# Recognizing a mixed polar and nonpolar site on an anti-sigma factor antagonist

A surface that mixes hydrophobic side chains with charges of both signs poses an awkward problem. A partner must cover the nonpolar patches while compensating the polar groups that it strips of water. The site considered here, on an anti-sigma factor antagonist from Micromonospora, was of this kind: its loops presented carboxylates and a phenylalanine, while its helices presented arginines, isoleucines and hydroxyl groups.

Target sequence: MIPIPTWQHHVRVEHDRSVLTLSGEIDVNAAARLLDLLTATINTAELVEVDVHAVEFIDSTVISALITARNTATAVGRRLVLVNATGRVRRILQITGVLDSLLPGSS

The starting design was a helical minibinder of 83 residues: PSEEEREEERRRIAAGIAYDIRKLARALKKAKSPKEKDPIAEDILAYLPRLPPEEREEMIRELEEDPELVEAFRKYRERKRRQ

Modelled complex:
């Protein structure tokens, strides 16, 4: 029997960017693995888009991993941005004060 | 990893979830309408079970000490009953 994971990921490497698509419920139990994945993905392209349209839950440990990865990318002259944040994910990012720092831009 | 290290990791996990719940609770108090309040209340209710049982009970007591939160959840439950 194969256990059903709470979250999944997929990386698509394109010429000018890598798109890391996340899905499911990502919480503290995944935070270290997520940070490793984000860091490895930064090495694949100058722009990493982290697509969260299919993510149903995140918490502050996951948010910390995203911020750490974004700062790591910036430190090496690359970019990591979050795309397609809606619903609960957008609300928690907004309420914790980090939404603008992770999005490609806001007006 | 030692048992001491595992226990510390569990504490960090619980503290992170508690931090999120407190941020949501502050936002719930700031929200002005049921349209704004209801999603935040639902988020708090989704986050509470992620705490271990003892920390969950402590968090519930903490939330219940705030009369504005108690009233906000009372109204939320009342609105949900009508639906």
């Amino acid at each position: 029997m194969i256990p059903i994971p709470t979250w999944q990921h997929h990386v698509r490497v394109e010429h000018d960017r890598s798109v890391l698509t996340l899905s499911g419920e990502i919480d503290v139990n995944a935070a270290a693995r997520l940070l490793d994945l984000l860091t490895a993905t930064i090495n694949t392209a100058e722009l990493v888009e982290v697509d969260v349209h299919a993510v149903e839950f995140i918490d502050s440990t996951v948010i910390s991993a995203l911020i750490t990865a974004r700062n790591t990318a910036t430190a090496v002259g690359r970019r990591l941005v979050l795309v397609n944040a809606t619903g609960r994910v957008r609300r928690i990012l907004q309420i914790t004060g980090v939404l603008d720092s992770l999005l490609p831009g806001s007006s | 990893p030692s048992e001491e290290e595992r226990e510390e990791e569990r504490r960090r996990i619980a503290a992170g979830i508690a931090y999120d719940i407190r941020k949501l609770a502050r936002a719930l108090k700031k929200a002005k309408s049921p349209k704004e309040k209801d999603p935040i209340a639902e988020d708090i209710l989704a986050y509470l079970p992620r705490l271990p049982p003892e920390e969950r009970e402590e968090m519930i007591r903490e939330l219940e000490e705030d009369p504005e939160l108690v009233e906000a959840f009372r109204k939320y439950r009342e609105r949900k009953r009508r639906q």

All structures and binding effects described here were predicted by computation, and none was measured in a laboratory.

At the outset, the binder's first helix lay against target Val28, Ser60, Ile92 and Ile95. Its second helix set Tyr47 against target Phe57, Asp59 and Ile92. On either side of that ring, binder Asp43 paired with target Arg88 and Arg91, and binder Arg50 with target Glu25 and Asp27. Each round mutated the best design so far, called the parent, and was judged against it.

## Round 1: G16E

The mutation G16E, in the first helix, was predicted to diminish binding greatly. Binder Gly16 had made a backbone hydrogen bond to target Ser60, whereas the glutamate variant could not be placed reliably on the target. So close an approach probably left little room for a long, charged side chain.

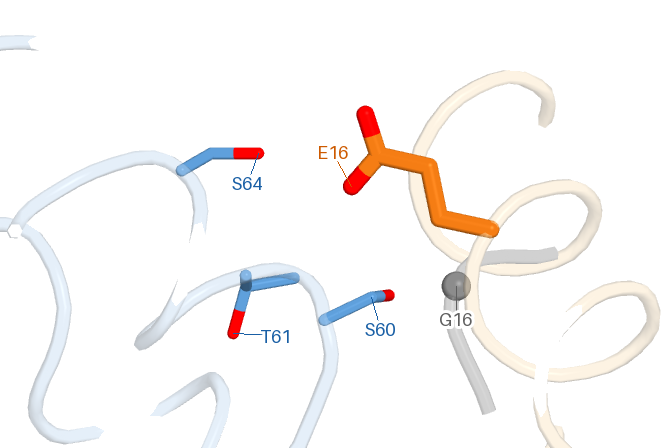
The G16E site, with the old residue in gray, the new side chain in orange and target Ser60, Thr61 and Ser64 in blue. These views use one predicted model apiece and draw its polar contacts as dashes; the text counts only contacts that most of the models share.

## Round 2: G16A+E42D+Y47F

The combination G16A+E42D+Y47F ranked better and became the parent. Binder Ala16 only grazed target Ser60 and Thr61, and Asp42, like the glutamate before it, made marginal contact with target Arg88. Binder Phe47 kept the ring's packing but gave up the tyrosine's hydrogen bond to the backbone of target Ile58. Elsewhere, binder Leu24 gained contact with target Ile95, and binder Ala46 with target Phe57. Better nonpolar packing may have contributed, but no single mutation could be credited.

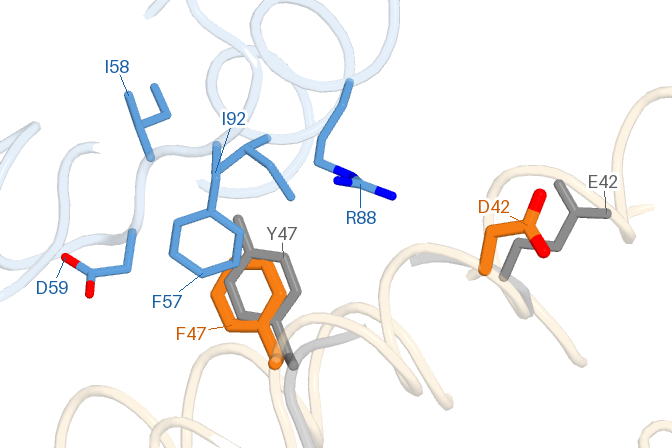
Y47F and E42D, with target Phe57, Ile58, Asp59, Arg88 and Ile92.

## Round 3: A46R

In the second helix, A46R brought a predicted gain and was carried forward. The alanine had simply rested against target Phe57. Arginine retained that contact, formed a salt bridge with target Glu25 and lay along target Arg88, which now paired with binder Asp42. The new ion pairs plausibly outweighed the cost of bringing two positive groups together.

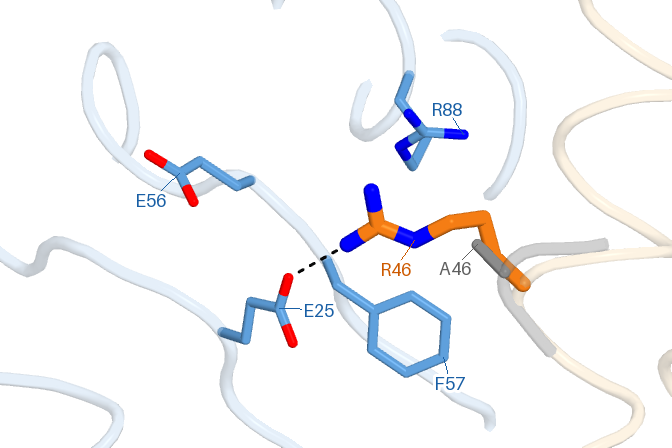
A46R, with target Glu25, Phe57 and Arg88.

## Round 4: D20Q

The D20Q variant was far inferior by the score. From the first helix, binder Asp20 had hydrogen-bonded to both the backbone and the side chain of target Ser60. With glutamine, no dependable binding arrangement emerged, suggesting that a longer, neutral amide could not stand in for the compact carboxylate.

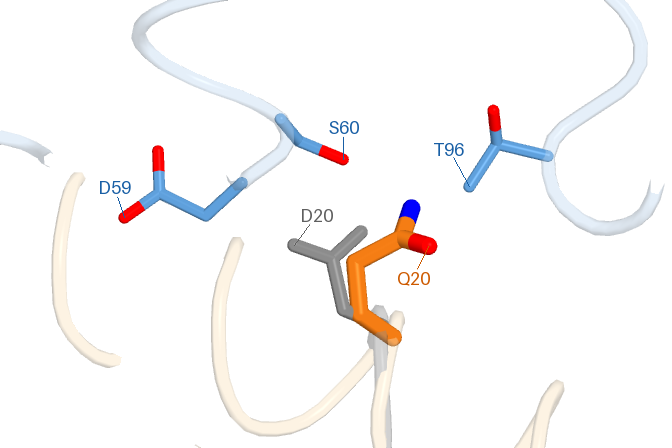
The D20Q variant laid onto the parent's pose, with target Asp59, Ser60 and Thr96.

## Round 5: R46E

Reversing a charge with R46E produced a large predicted loss. Glutamate still lay against target Phe57 and Arg88, but it faced target Glu25 with a like charge where arginine had made a salt bridge. The pairing of binder Asp42 with target Arg88 also disappeared. Taken together, alanine, arginine and glutamate suggested that this position benefited from complementing the acidic loop.

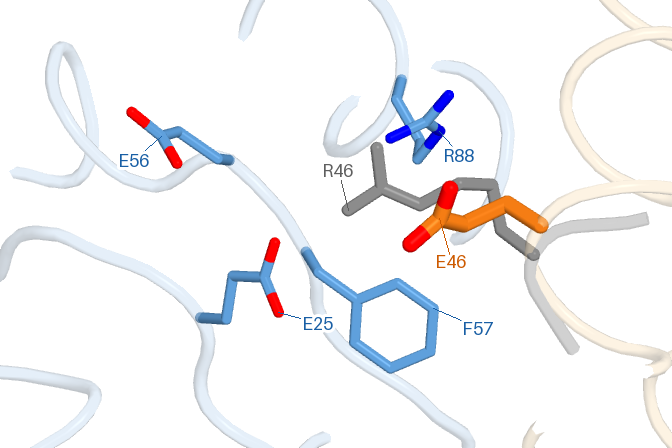
R46E, with target Glu25, Phe57 and Arg88.

## Round 6: F47L

F47L was expected to hurt severely. Binder Phe47 had spanned target Phe57, Asp59 and Ile92, and the leucine variant had no well-defined position on the target. Hydrophobicity alone seemed insufficient here, perhaps because a branched side chain lacks the reach and flat face of a ring.

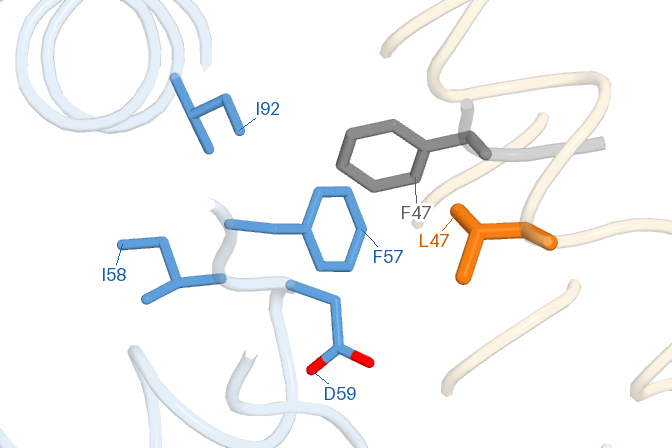
F47L, with target Phe57, Ile58, Asp59 and Ile92.

## Round 7: D43Y

With D43Y, the design ranked far worse. The aspartate's salt bridges to target Arg88 and Arg91 gave way to tyrosine packing against target Phe57, Arg88 and Ile92, plus a hydrogen bond to the Ile58 backbone. Meanwhile, binder Phe47 lost contact with target Ile92, and binder Ala27 with target Ile95. The new ring apparently could not repay the lost charge pairing and the disturbed packing.

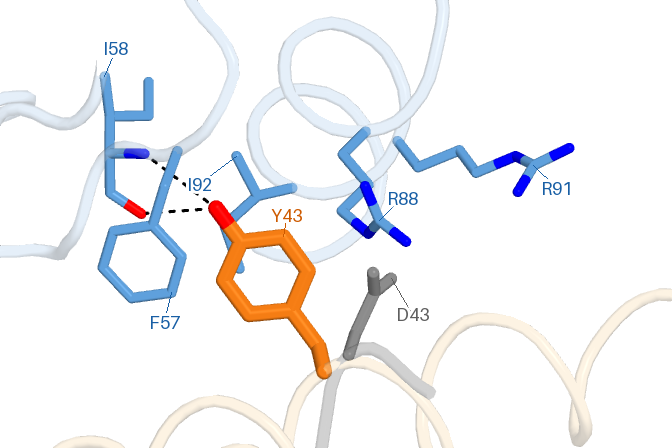
D43Y, with target Phe57, Ile58, Arg88, Arg91 and Ile92.

## Round 8: P39E+F47L+R74E

A large predicted loss followed P39E+F47L+R74E. In the parent, Pro39 had touched target Arg91 and Phe47 had occupied its hydrophobic patch, while Arg74, in the fourth helix, had no persistent target contact. The variant gave no trustworthy complex. F47L had done the same alone and could have accounted for the result, leaving the other mutations' effects unresolved.

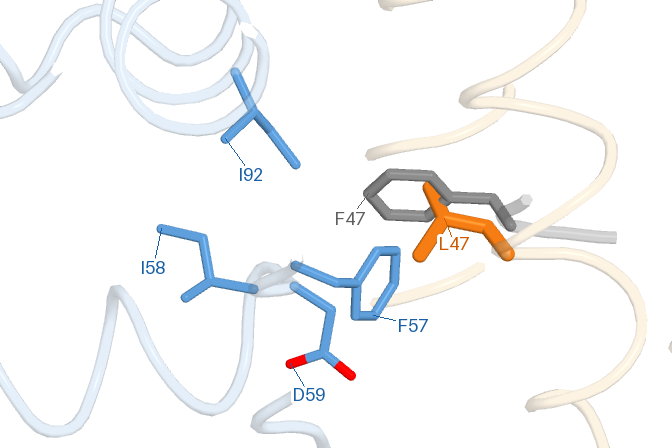
The F47L site in this variant, with target Phe57, Asp59 and Ile92.

## Round 9: D42Y+D43S+F47W

Together, D42Y+D43S+F47W were predicted to diminish binding sharply. They removed the second helix's carboxylates facing target Arg88 and Arg91 and enlarged the ring beside target Phe57. The binder's placement became uncertain. Lost salt bridges, crowding or both could have been responsible.

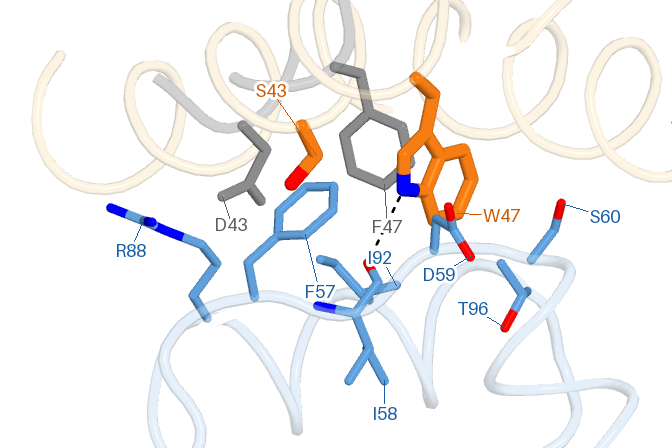
F47W and D43S, with target residues including Phe57, Asp59, Arg88 and Ile92.

## Round 10: M59R

M59R left the ranking essentially unchanged, and the parent was retained. Neither methionine nor arginine at this position in the binder's third helix made lasting contact with the target, which probably explained the indifference.

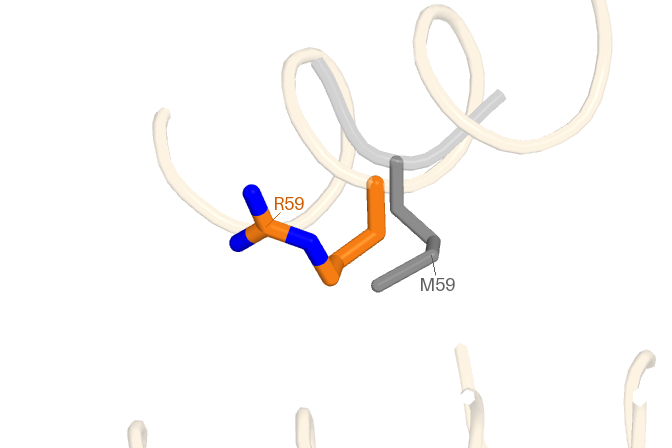
M59R, with no target residue near enough to be drawn.

## Round 11: A27L

The first-helix mutation A27L proved far inferior by the score. Alanine had sat against target Ile95, yet the larger leucine only brushed it. Binder Lys23 and Leu24 gained contacts with target Ile95 and Ile92, respectively, while binder Pro39 lost its contact with target Arg91. The added bulk may have shifted how the helices were seated.

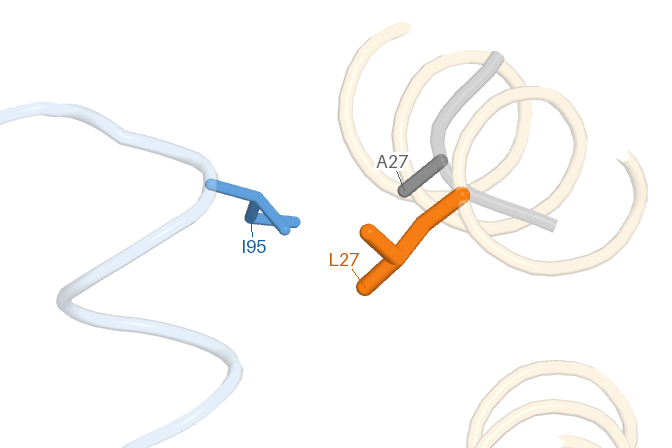
A27L, with target Ile95.

## Round 12: I17N

I17N, also in the first helix, was predicted to boost binding greatly, and this variant became the parent. Isoleucine had made no consistent target contact. Asparagine lay against target Asp59 and hydrogen-bonded to both the backbone and the side chain of target Ser60.

Its neighbors adjusted as well. Binder Ala16 gained a backbone hydrogen bond to that serine, and binder Arg50 reached target Asp59. Binder Asp20 released the serine's backbone, kept its bond to the hydroxyl and met target Thr96. A neutral amide, able to donate and accept hydrogen bonds, probably suited this spot because it could engage the serine without adding negative charge beside target Asp59.

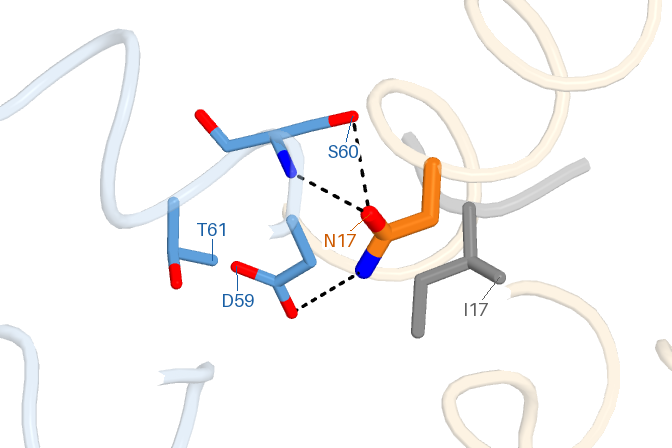
I17N, with target Asp59, Ser60 and Thr61.

## Round 13: A16K+N17F+P39E

The A16K+N17F+P39E variant ranked far worse. Binder positions 16 and 17 both lost their hydrogen bonds to target Ser60: the lysine scarcely reached target Val28 and Thr61, and the phenylalanine lay against target Asp27, Val28 and Asp59. Binder Glu39 added a salt bridge to target Arg91, but binder Asp20 now sat near the like charge of target Asp59. Disruption around the serine was a likely cause, although the mutations were not separated.

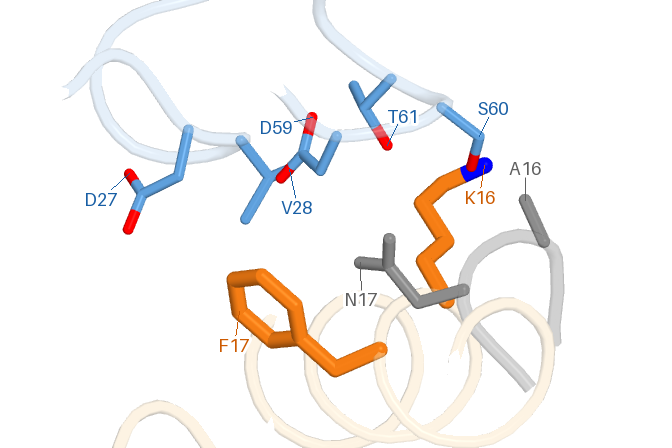
N17F and A16K, with target Asp27, Val28, Asp59, Ser60 and Thr61.

## Round 14: D20M+P39E+F47Y

D20M+P39E+F47Y was expected to hurt considerably. Binder Met20 touched target Ile63 and Thr96 but lacked the aspartate's hydrogen bond to Ser60. Binder Ala16 also lost its bond to that serine, and binder Lys23 let go of target Thr96. Binder Glu39 paired with target Arg91, and the tyrosine restored a bond to the backbone of target Ile58, but these additions seemingly could not offset the losses along the first helix.

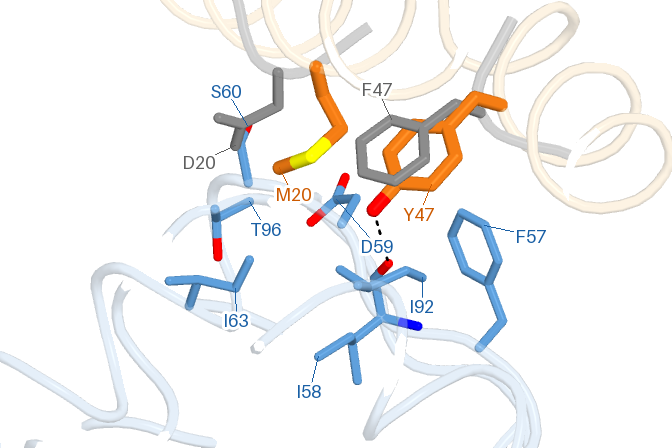
F47Y and D20M, with target residues including Phe57, Ile58, Ser60, Ile63 and Thr96.

## Round 15: R46K+F47M+R50K

The charge-preserving combination R46K+F47M+R50K gave a large predicted loss. Both arginines had formed salt bridges with target Glu25 and neither lysine did, although binder Lys50 still paired with target Asp27. Binder Met47 retained contact with target Phe57 and Asp59 but missed Ile92. The broad, planar groups of arginine and phenylalanine may have spanned partners that their replacements could not, though each mutation's share remained unknown.

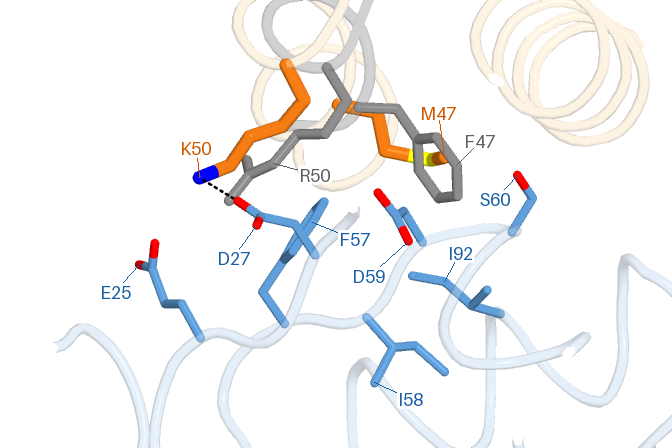
R50K and F47M, with target residues including Glu25, Asp27, Phe57 and Ile92.

## Round 16: N17S

By the score, N17S was far inferior to the parent. Serine kept none of the asparagine's steady contacts with target Asp59 and Ser60, and binder Ala16 lost its hydrogen bond too. Binder Asp20 returned to the backbone of target Ser60, close to the negative charge of Asp59. Polarity alone appeared inadequate, presumably because serine was too short.

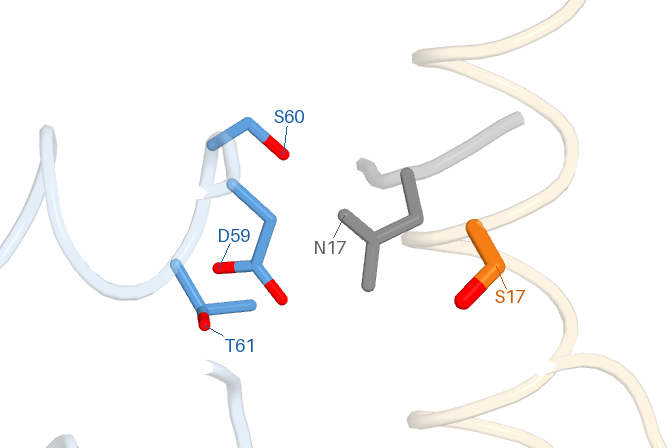
N17S, with target Asp59, Ser60 and Thr61.

## Round 17: D20H

D20H was predicted to diminish binding markedly. Histidine rested against target Ser60 and Thr96 without reproducing the aspartate's hydrogen bond. Binder Ala16 lost its bond to the serine, and binder Lys23 moved from target Thr96 to Ile95. As with glutamine and methionine, a larger replacement seemed unable to sustain the local hydrogen bonding.

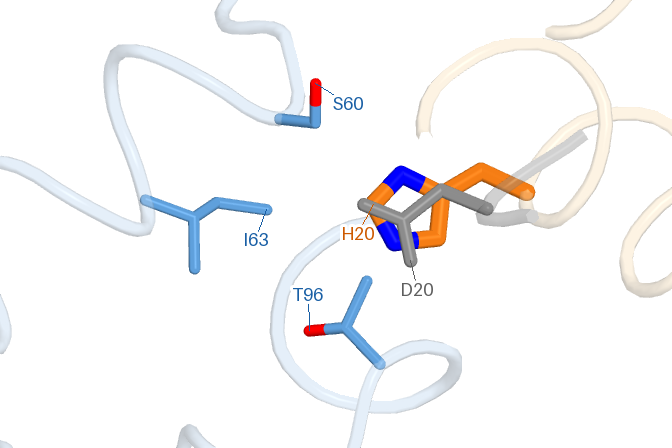
D20H, with target Ser60, Ile63 and Thr96.

## The resulting design

The best design was the one from round 12, carrying G16A+I17N+E42D+A46R+Y47F. It ranked far better than the starting design, and its interface was predicted with confidence.

Final sequence: PSEEEREEERRRIAAANAYDIRKLARALKKAKSPKEKDPIADDILRFLPRLPPEEREEMIRELEEDPELVEAFRKYRERKRRQ

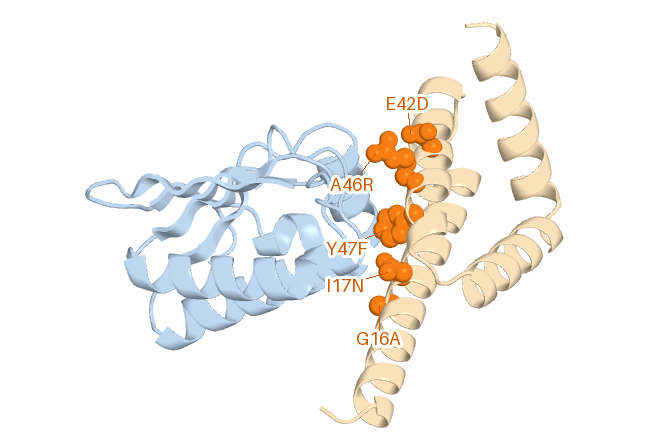
The whole final complex, with the target in pale blue, the binder in pale orange and side chains that differ from the start as orange spheres.

## What the target asked of a binder

On the binder's first helix, the predictions favored hydrogen bonding centered on target Ser60, with a small residue at position 16, asparagine at 17 and aspartate at 20. Around this center, binder Ile13 covered target Val28 and Thr61, and binder Lys23 engaged target Thr96. Binder Leu24 and a compact Ala27, joined by Ile40 from the second helix, met target Ile95.

On the second helix, they favored phenylalanine at position 47, reaching from target Phe57 to Ile92 and flanked by complementary charges. Aspartates at 42 and 43 faced the target's basic patch of Arg88 and Arg91, while arginines at 46 and 50 faced its acidic patch of Glu25 and Asp27.

The predictions argued against bulk at binder positions 16, 20 and 27, a shorter or nonpolar residue at 17, loss of the carboxylate at 43, negative charge at 46 and a nonaromatic side chain at 47. Variants that gained contacts while giving up these matches of size and charge consistently ranked worse.